A nanobody against a Cro/CI family transcriptional regulator

How does a binder hold a surface where charged and oily groups lie side by side? That was the problem posed by this site on a Cro/CI family transcriptional regulator from Enterobacterales. Its helices and loops presented lysine, arginine and glutamate alongside tryptophan, leucine and proline. Covering nonpolar surface generally pays, but a polar group that gives up its water needs a partner in return.

The target sequence: MQETIQQKIISLCGSQSELARRLGKNSQTVSVWFRTQVASTEVINASRALEWQVTPHELRPDLYPNPTDGLPSQQA

The starting nanobody (VHH): QLQLVESGGGLVQAGGSMRLSCAASRNIVYFTVGWHRQAPGKQRELVAKIFWDQITYADSVKGRFTISRDNTKNTVYLQMNSLKVEDTAVYYCAANEAGKTYDYWGQGTQVTVSS

All structures here were computed, and every binding outcome is a prediction from a modelled interface, not a measurement. Residues are numbered sequentially along each chain, not by an antibody scheme.

In the starting model, the binder's CDR1 placed Y30 against target T68 and L71. In CDR2, K49 formed a salt bridge with target E51, while binder F51, W52 and Q54 lay across target W52 and the stretch from P72 to Q74. Notice that both chains had a W52. CDR3, from N96 to T101, met target K8, L12, W52, Q53 and L71.

1. Here was the call for G99M, in CDR3: predicted binding was far down from the starting design. The binder's glycine had worked entirely through its main chain, hydrogen bonding to target K8 and to the backbone of target W52. With methionine there, the nanobody could not be placed reliably, so there were no new contacts to inspect. Backbones must come close to pair in this way, and the likely trouble was that a side chain had nowhere to go. The glycine stayed.

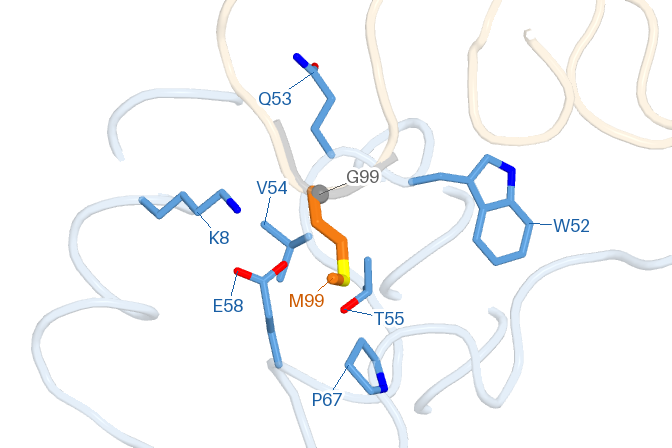
G99M is laid onto the earlier design's pose, with the old side chain in gray, the new one in orange, and target residues including K8, W52 and Q53 in blue. Here and below, any dashes link polar atoms that lie close in one sampled model; only those that persist from model to model count as bonds in the text.

2. The G99N variant was predicted to engage the target far less strongly than the starting design did. Asparagine is smaller than methionine, polar, and able to adopt some of the backbone angles that glycine favors. Even so, no trustworthy arrangement replaced the one in which glycine bonded to target K8 and W52. That suggested the difficulty went beyond methionine's length or oiliness, and the mutation was dropped.

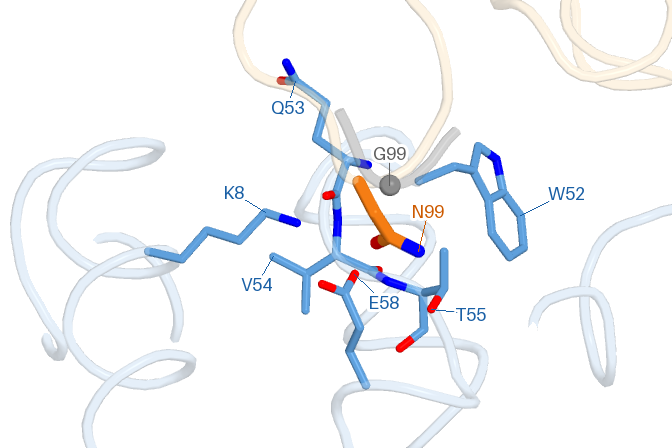
G99N is superimposed on the earlier design's pose, near target K8, W52, Q53 and E58.

3. According to the prediction, the A98W variant bound the target far worse than the starting design. This CDR3 alanine had rested its methyl group on target L71, and the tryptophan version yielded no dependable model of the complex. A large ring can bury more surface only if there is space for it. Here it may have pushed the loop away, taking the neighboring glycine along. Alanine was retained.

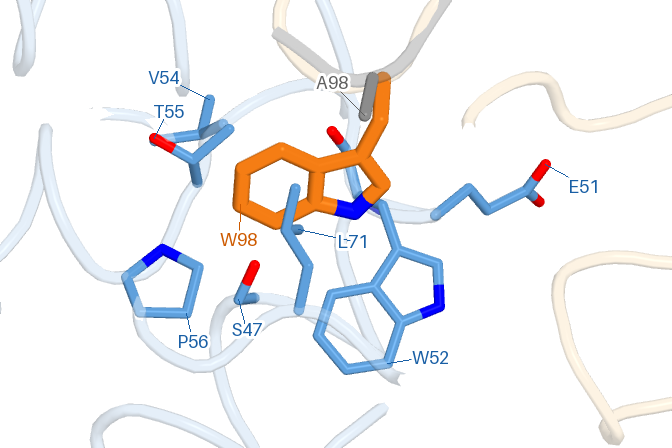
A98W is overlaid on the earlier design's pose, among target residues including W52, T55 and L71.

4. Following A98V, the target was expected to be bound far worse than by the starting design. Valine might seem a natural partner for target L71, where alanine had packed, yet the binder's placement became uncertain. Valine branches right beside the backbone, so the site probably could not take even this modest extra width. The starting design remained the best design so far.

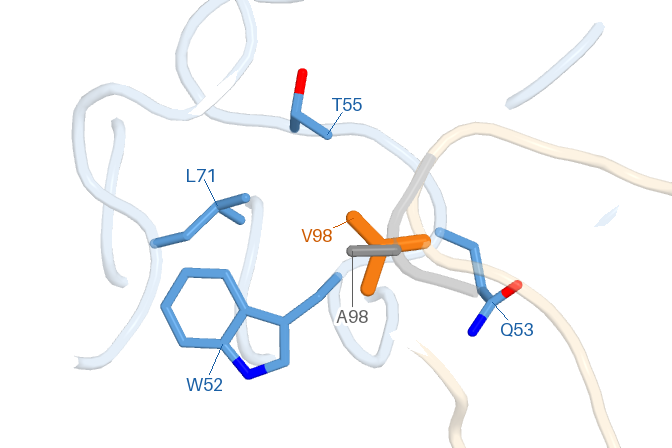
A98V is shown with target W52, Q53, T55 and L71.

5. Once the binder acquired W52F, in CDR2, the complex was predicted to be more stable than with the starting design. The binder's tryptophan had lain against target P72, S73 and Q74 and donated a hydrogen bond to the backbone of P72. Phenylalanine covered the same residues but could not make that bond. The contacts alone did not explain the gain, though the smaller ring may have settled more comfortably against the loop. W52F was carried forward.

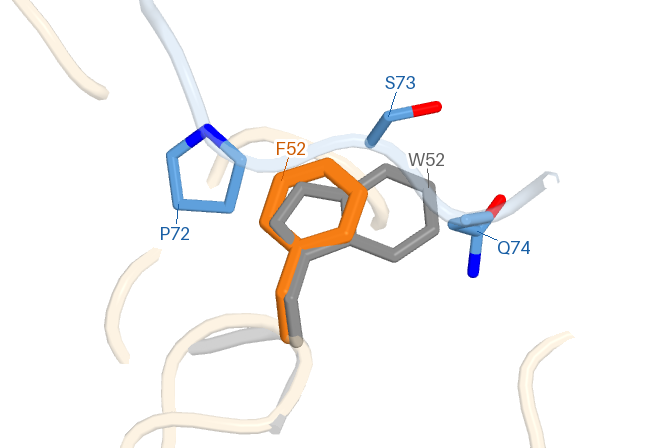
The binder's W52F mutation is shown beside target P72, S73 and Q74.

6. With D53E, also in CDR2, the modelled association seemed to hold at about the level of the best design so far. The aspartate had only grazed target P72, and the longer glutamate only grazed target S73 and Q75. The charge was unchanged and neither side chain had a real partner, which plausibly explained the indifference. The design kept D53.

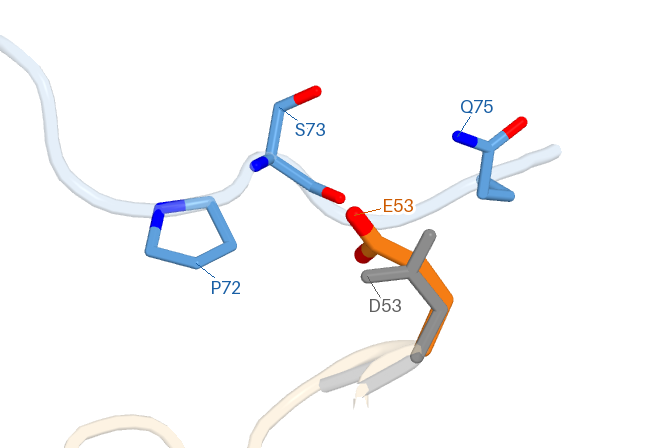
D53E appears with target P72, S73 and Q75.

7. The call for N96R, in CDR3, was that predicted binding was up on the best design so far. In that design, the asparagine simply leaned on target Q53. Arginine preserved this packing and also reached target E51, forming a salt bridge with its side chain and a hydrogen bond to its backbone. Elsewhere, binder K100 lost its backbone hydrogen bond to target Q53, and binder T101 came away from target K8. Pairing a long, positive side chain with the acid apparently outweighed those losses, and N96R joined W52F.

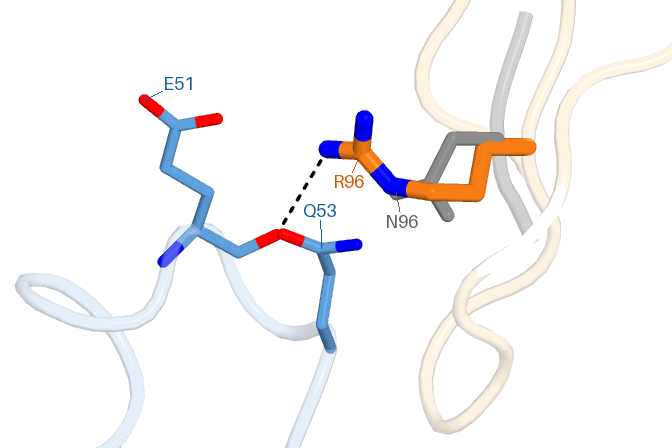
N96R is shown next to target E51 and Q53.

8. The Q54E variant was computed to engage the target more strongly than the best design so far did. This CDR2 glutamine had packed against target W52 and hydrogen bonded to it. Glutamate, nearly identical in shape, did both, and added packing and a salt bridge with target R48. The reasonable inference was that it supplied a complementary charge without spoiling an existing fit. Q54E was kept, along with W52F and N96R.

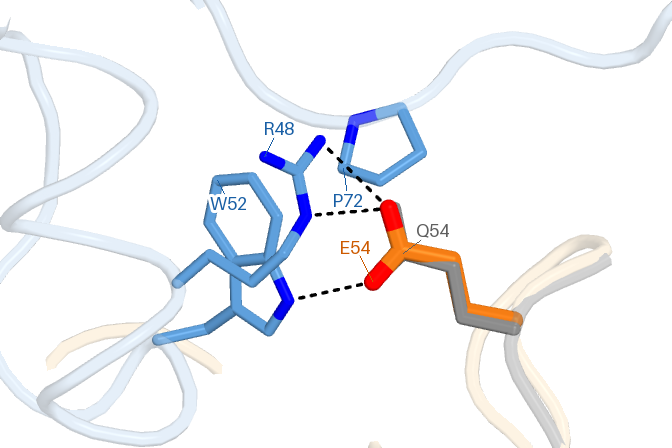
Q54E is drawn with target R48, W52 and P72.

9. According to the prediction, the F51L variant bound worse than the best design so far. Leucine at this CDR2 position touched the same target residues as phenylalanine, W52 and P72, and binder E54 even picked up a contact with target P72. So the list of partners did not account for the decline. Perhaps a flat aromatic face suited the tryptophan and proline rings better than a branched aliphatic chain could. F51 stayed.

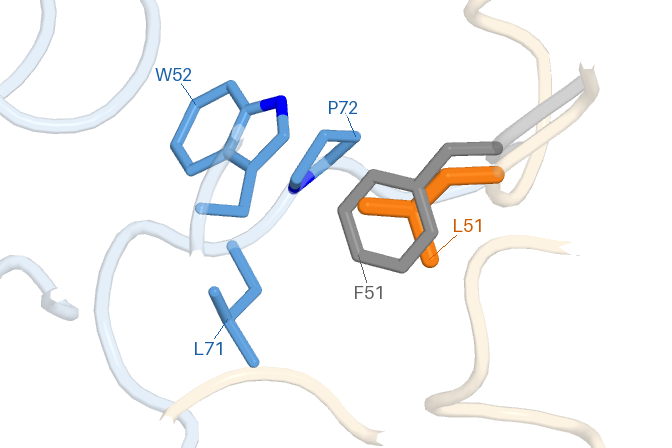
F51L is shown among target W52, L71 and P72.

10. Following K100N, in CDR3, the target was expected to be bound about as well as by the best design so far. Lysine had made only glancing contact with target Q53, and asparagine did the same. Shortening the side chain and removing its charge made little difference, presumably because it contributed little to the interface. The mutation was not adopted.

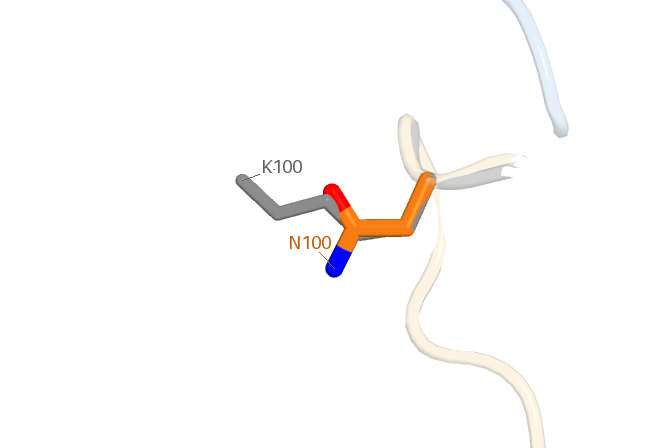
K100N is shown with no target residue close enough to be drawn.

11. When the binder acquired G99I, the modelled complex was far less stable than with the best design so far. Glycine had still been making its main-chain hydrogen bonds to target K8 and W52, whereas the isoleucine variant had no convincing docked position. A bulky, branched residue probably obstructed that close approach or distorted the loop, and the mutations gathered elsewhere did not compensate. G99 was kept.

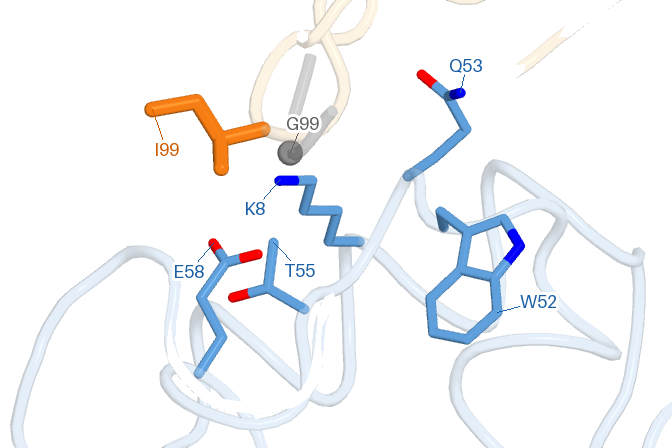
G99I appears with target K8, W52, Q53, T55 and E58.

12. With K100H, the predicted association seemed to hold, roughly matching the best design so far. Histidine, like the lysine it replaced, merely brushed target Q53. A flexible amine, a small amide and a ring had now fared alike, which suggested a tolerant position immediately beside a very demanding one. Lysine remained.

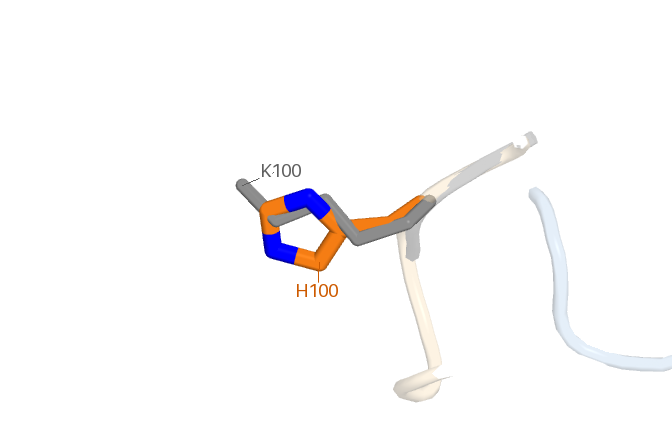
K100H is shown on the binder, with no target residue near enough to appear.

13. For E54I, the call was that computed binding was down from the best design so far. Isoleucine still lay against target W52, but it gave up the hydrogen bond to that residue, as well as the packing and salt bridge with target R48. The salt bridge between binder R96 and target E51 disappeared too. Nonpolar contact alone seemed a poor substitute for the carboxylate, although the loss at R96 may have shared the blame. E54 was retained.

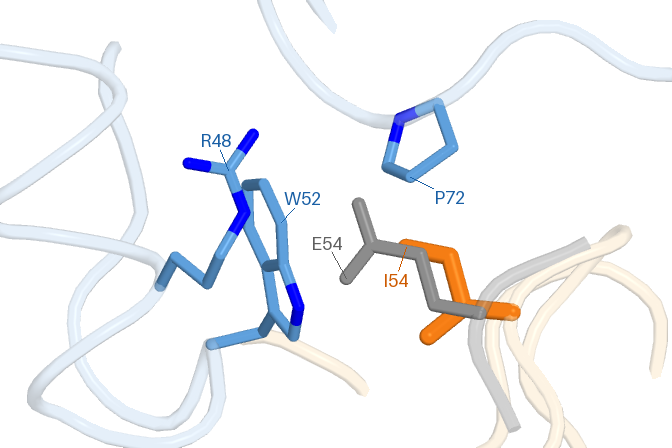
E54I is shown beside target R48, W52 and P72.

14. The Y30N variant, altered in CDR1, engaged the target less strongly in the prediction than the best design so far did. Tyrosine had rested on target T68 and L71, and the shorter asparagine scarcely reached either. The ring's length and broad surface were probably what this patch needed, so Y30 stayed.

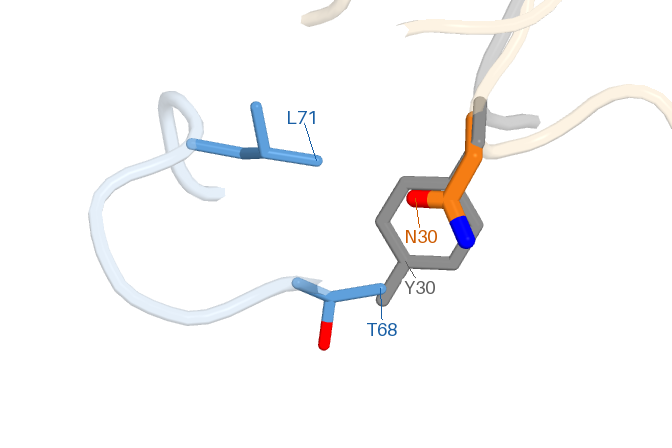
Y30N is drawn with target T68 and L71.

15. According to the prediction, the R96M variant bound worse than the best design so far. Methionine packed against target E51 and Q53 but could not reproduce arginine's salt bridge or hydrogen bond with E51. Binder K100 regained its backbone bond to target Q53, and binder T101 returned to target K8. Meanwhile, binder E54 gained contact with target P72 but lost its packing on target R48 and W52 and its hydrogen bond to the latter. Reach without charge appeared insufficient, though these wider shifts may also have mattered. R96 was kept.

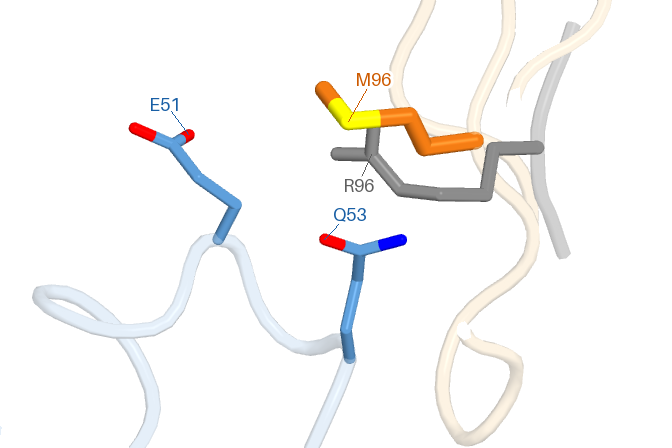
R96M appears next to target E51 and Q53.

16. Following G99L, the target was predicted to be bound far worse than by the best design so far. Where glycine had bonded through its backbone to target K8 and W52, leucine left the binding geometry unresolved. Unbranched, branched and polar replacements had all fared similarly, pointing to a need for glycine's tiny size or its backbone freedom. The mutation was discarded.

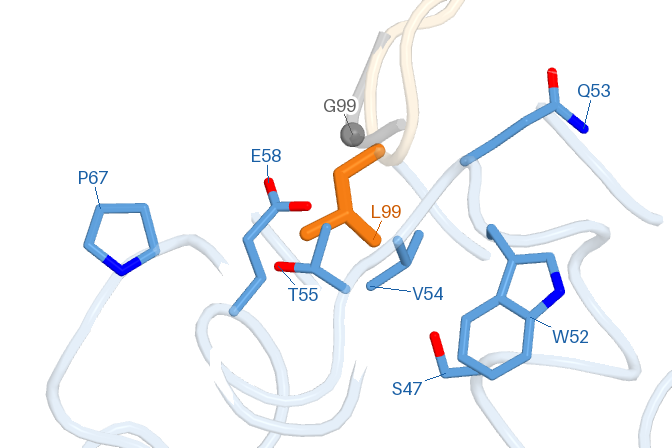
G99L is laid onto the earlier design's pose, near target residues including W52, Q53, T55 and E58.

The best design overall was W52F+Q54E+N96R, whose predicted binding ranked far above that of the start and whose interface was modelled with confidence.

Its sequence: QLQLVESGGGLVQAGGSMRLSCAASRNIVYFTVGWHRQAPGKQRELVAKIFFDEITYADSVKGRFTISRDNTKNTVYLQMNSLKVEDTAVYYCAAREAGKTYDYWGQGTQVTVSS

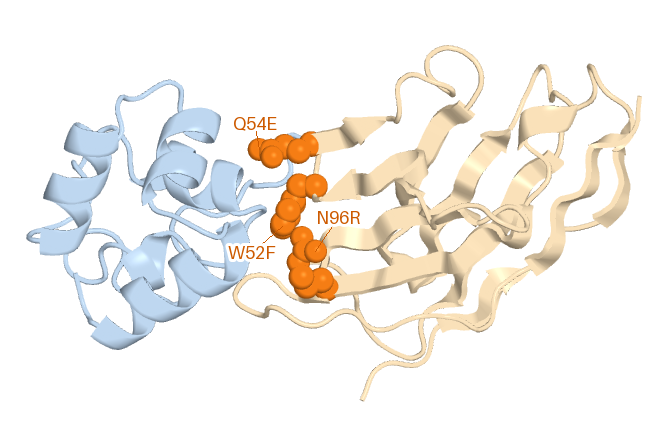
The whole final complex is shown with the target in pale blue, the binder in pale orange, and the side chains changed by W52F+Q54E+N96R as orange spheres.

So what did this target want from a binder? The predictions favored matched charges: binder K49 and R96 facing target E51, and binder E54 pairing with target R48 while hydrogen bonding to target W52. They also favored aromatic rings on the binder, with Y30 over target T68 and L71, F51 against target W52 and P72, and phenylalanine in preference to tryptophan at position 52, along target P72 to Q74. Binder positions 53 and 100 were indifferent to the few mutations tried.

The predictions argued against trading the binder's charges at 54 and 96 for nonpolar chains, or giving up its rings at 30 and 51. Above all, they favored keeping the middle of CDR3 small, with A98 against target L71 and G99 free to bond through its backbone to target K8 and W52. Every larger residue tried at those two positions carried a heavy predicted cost.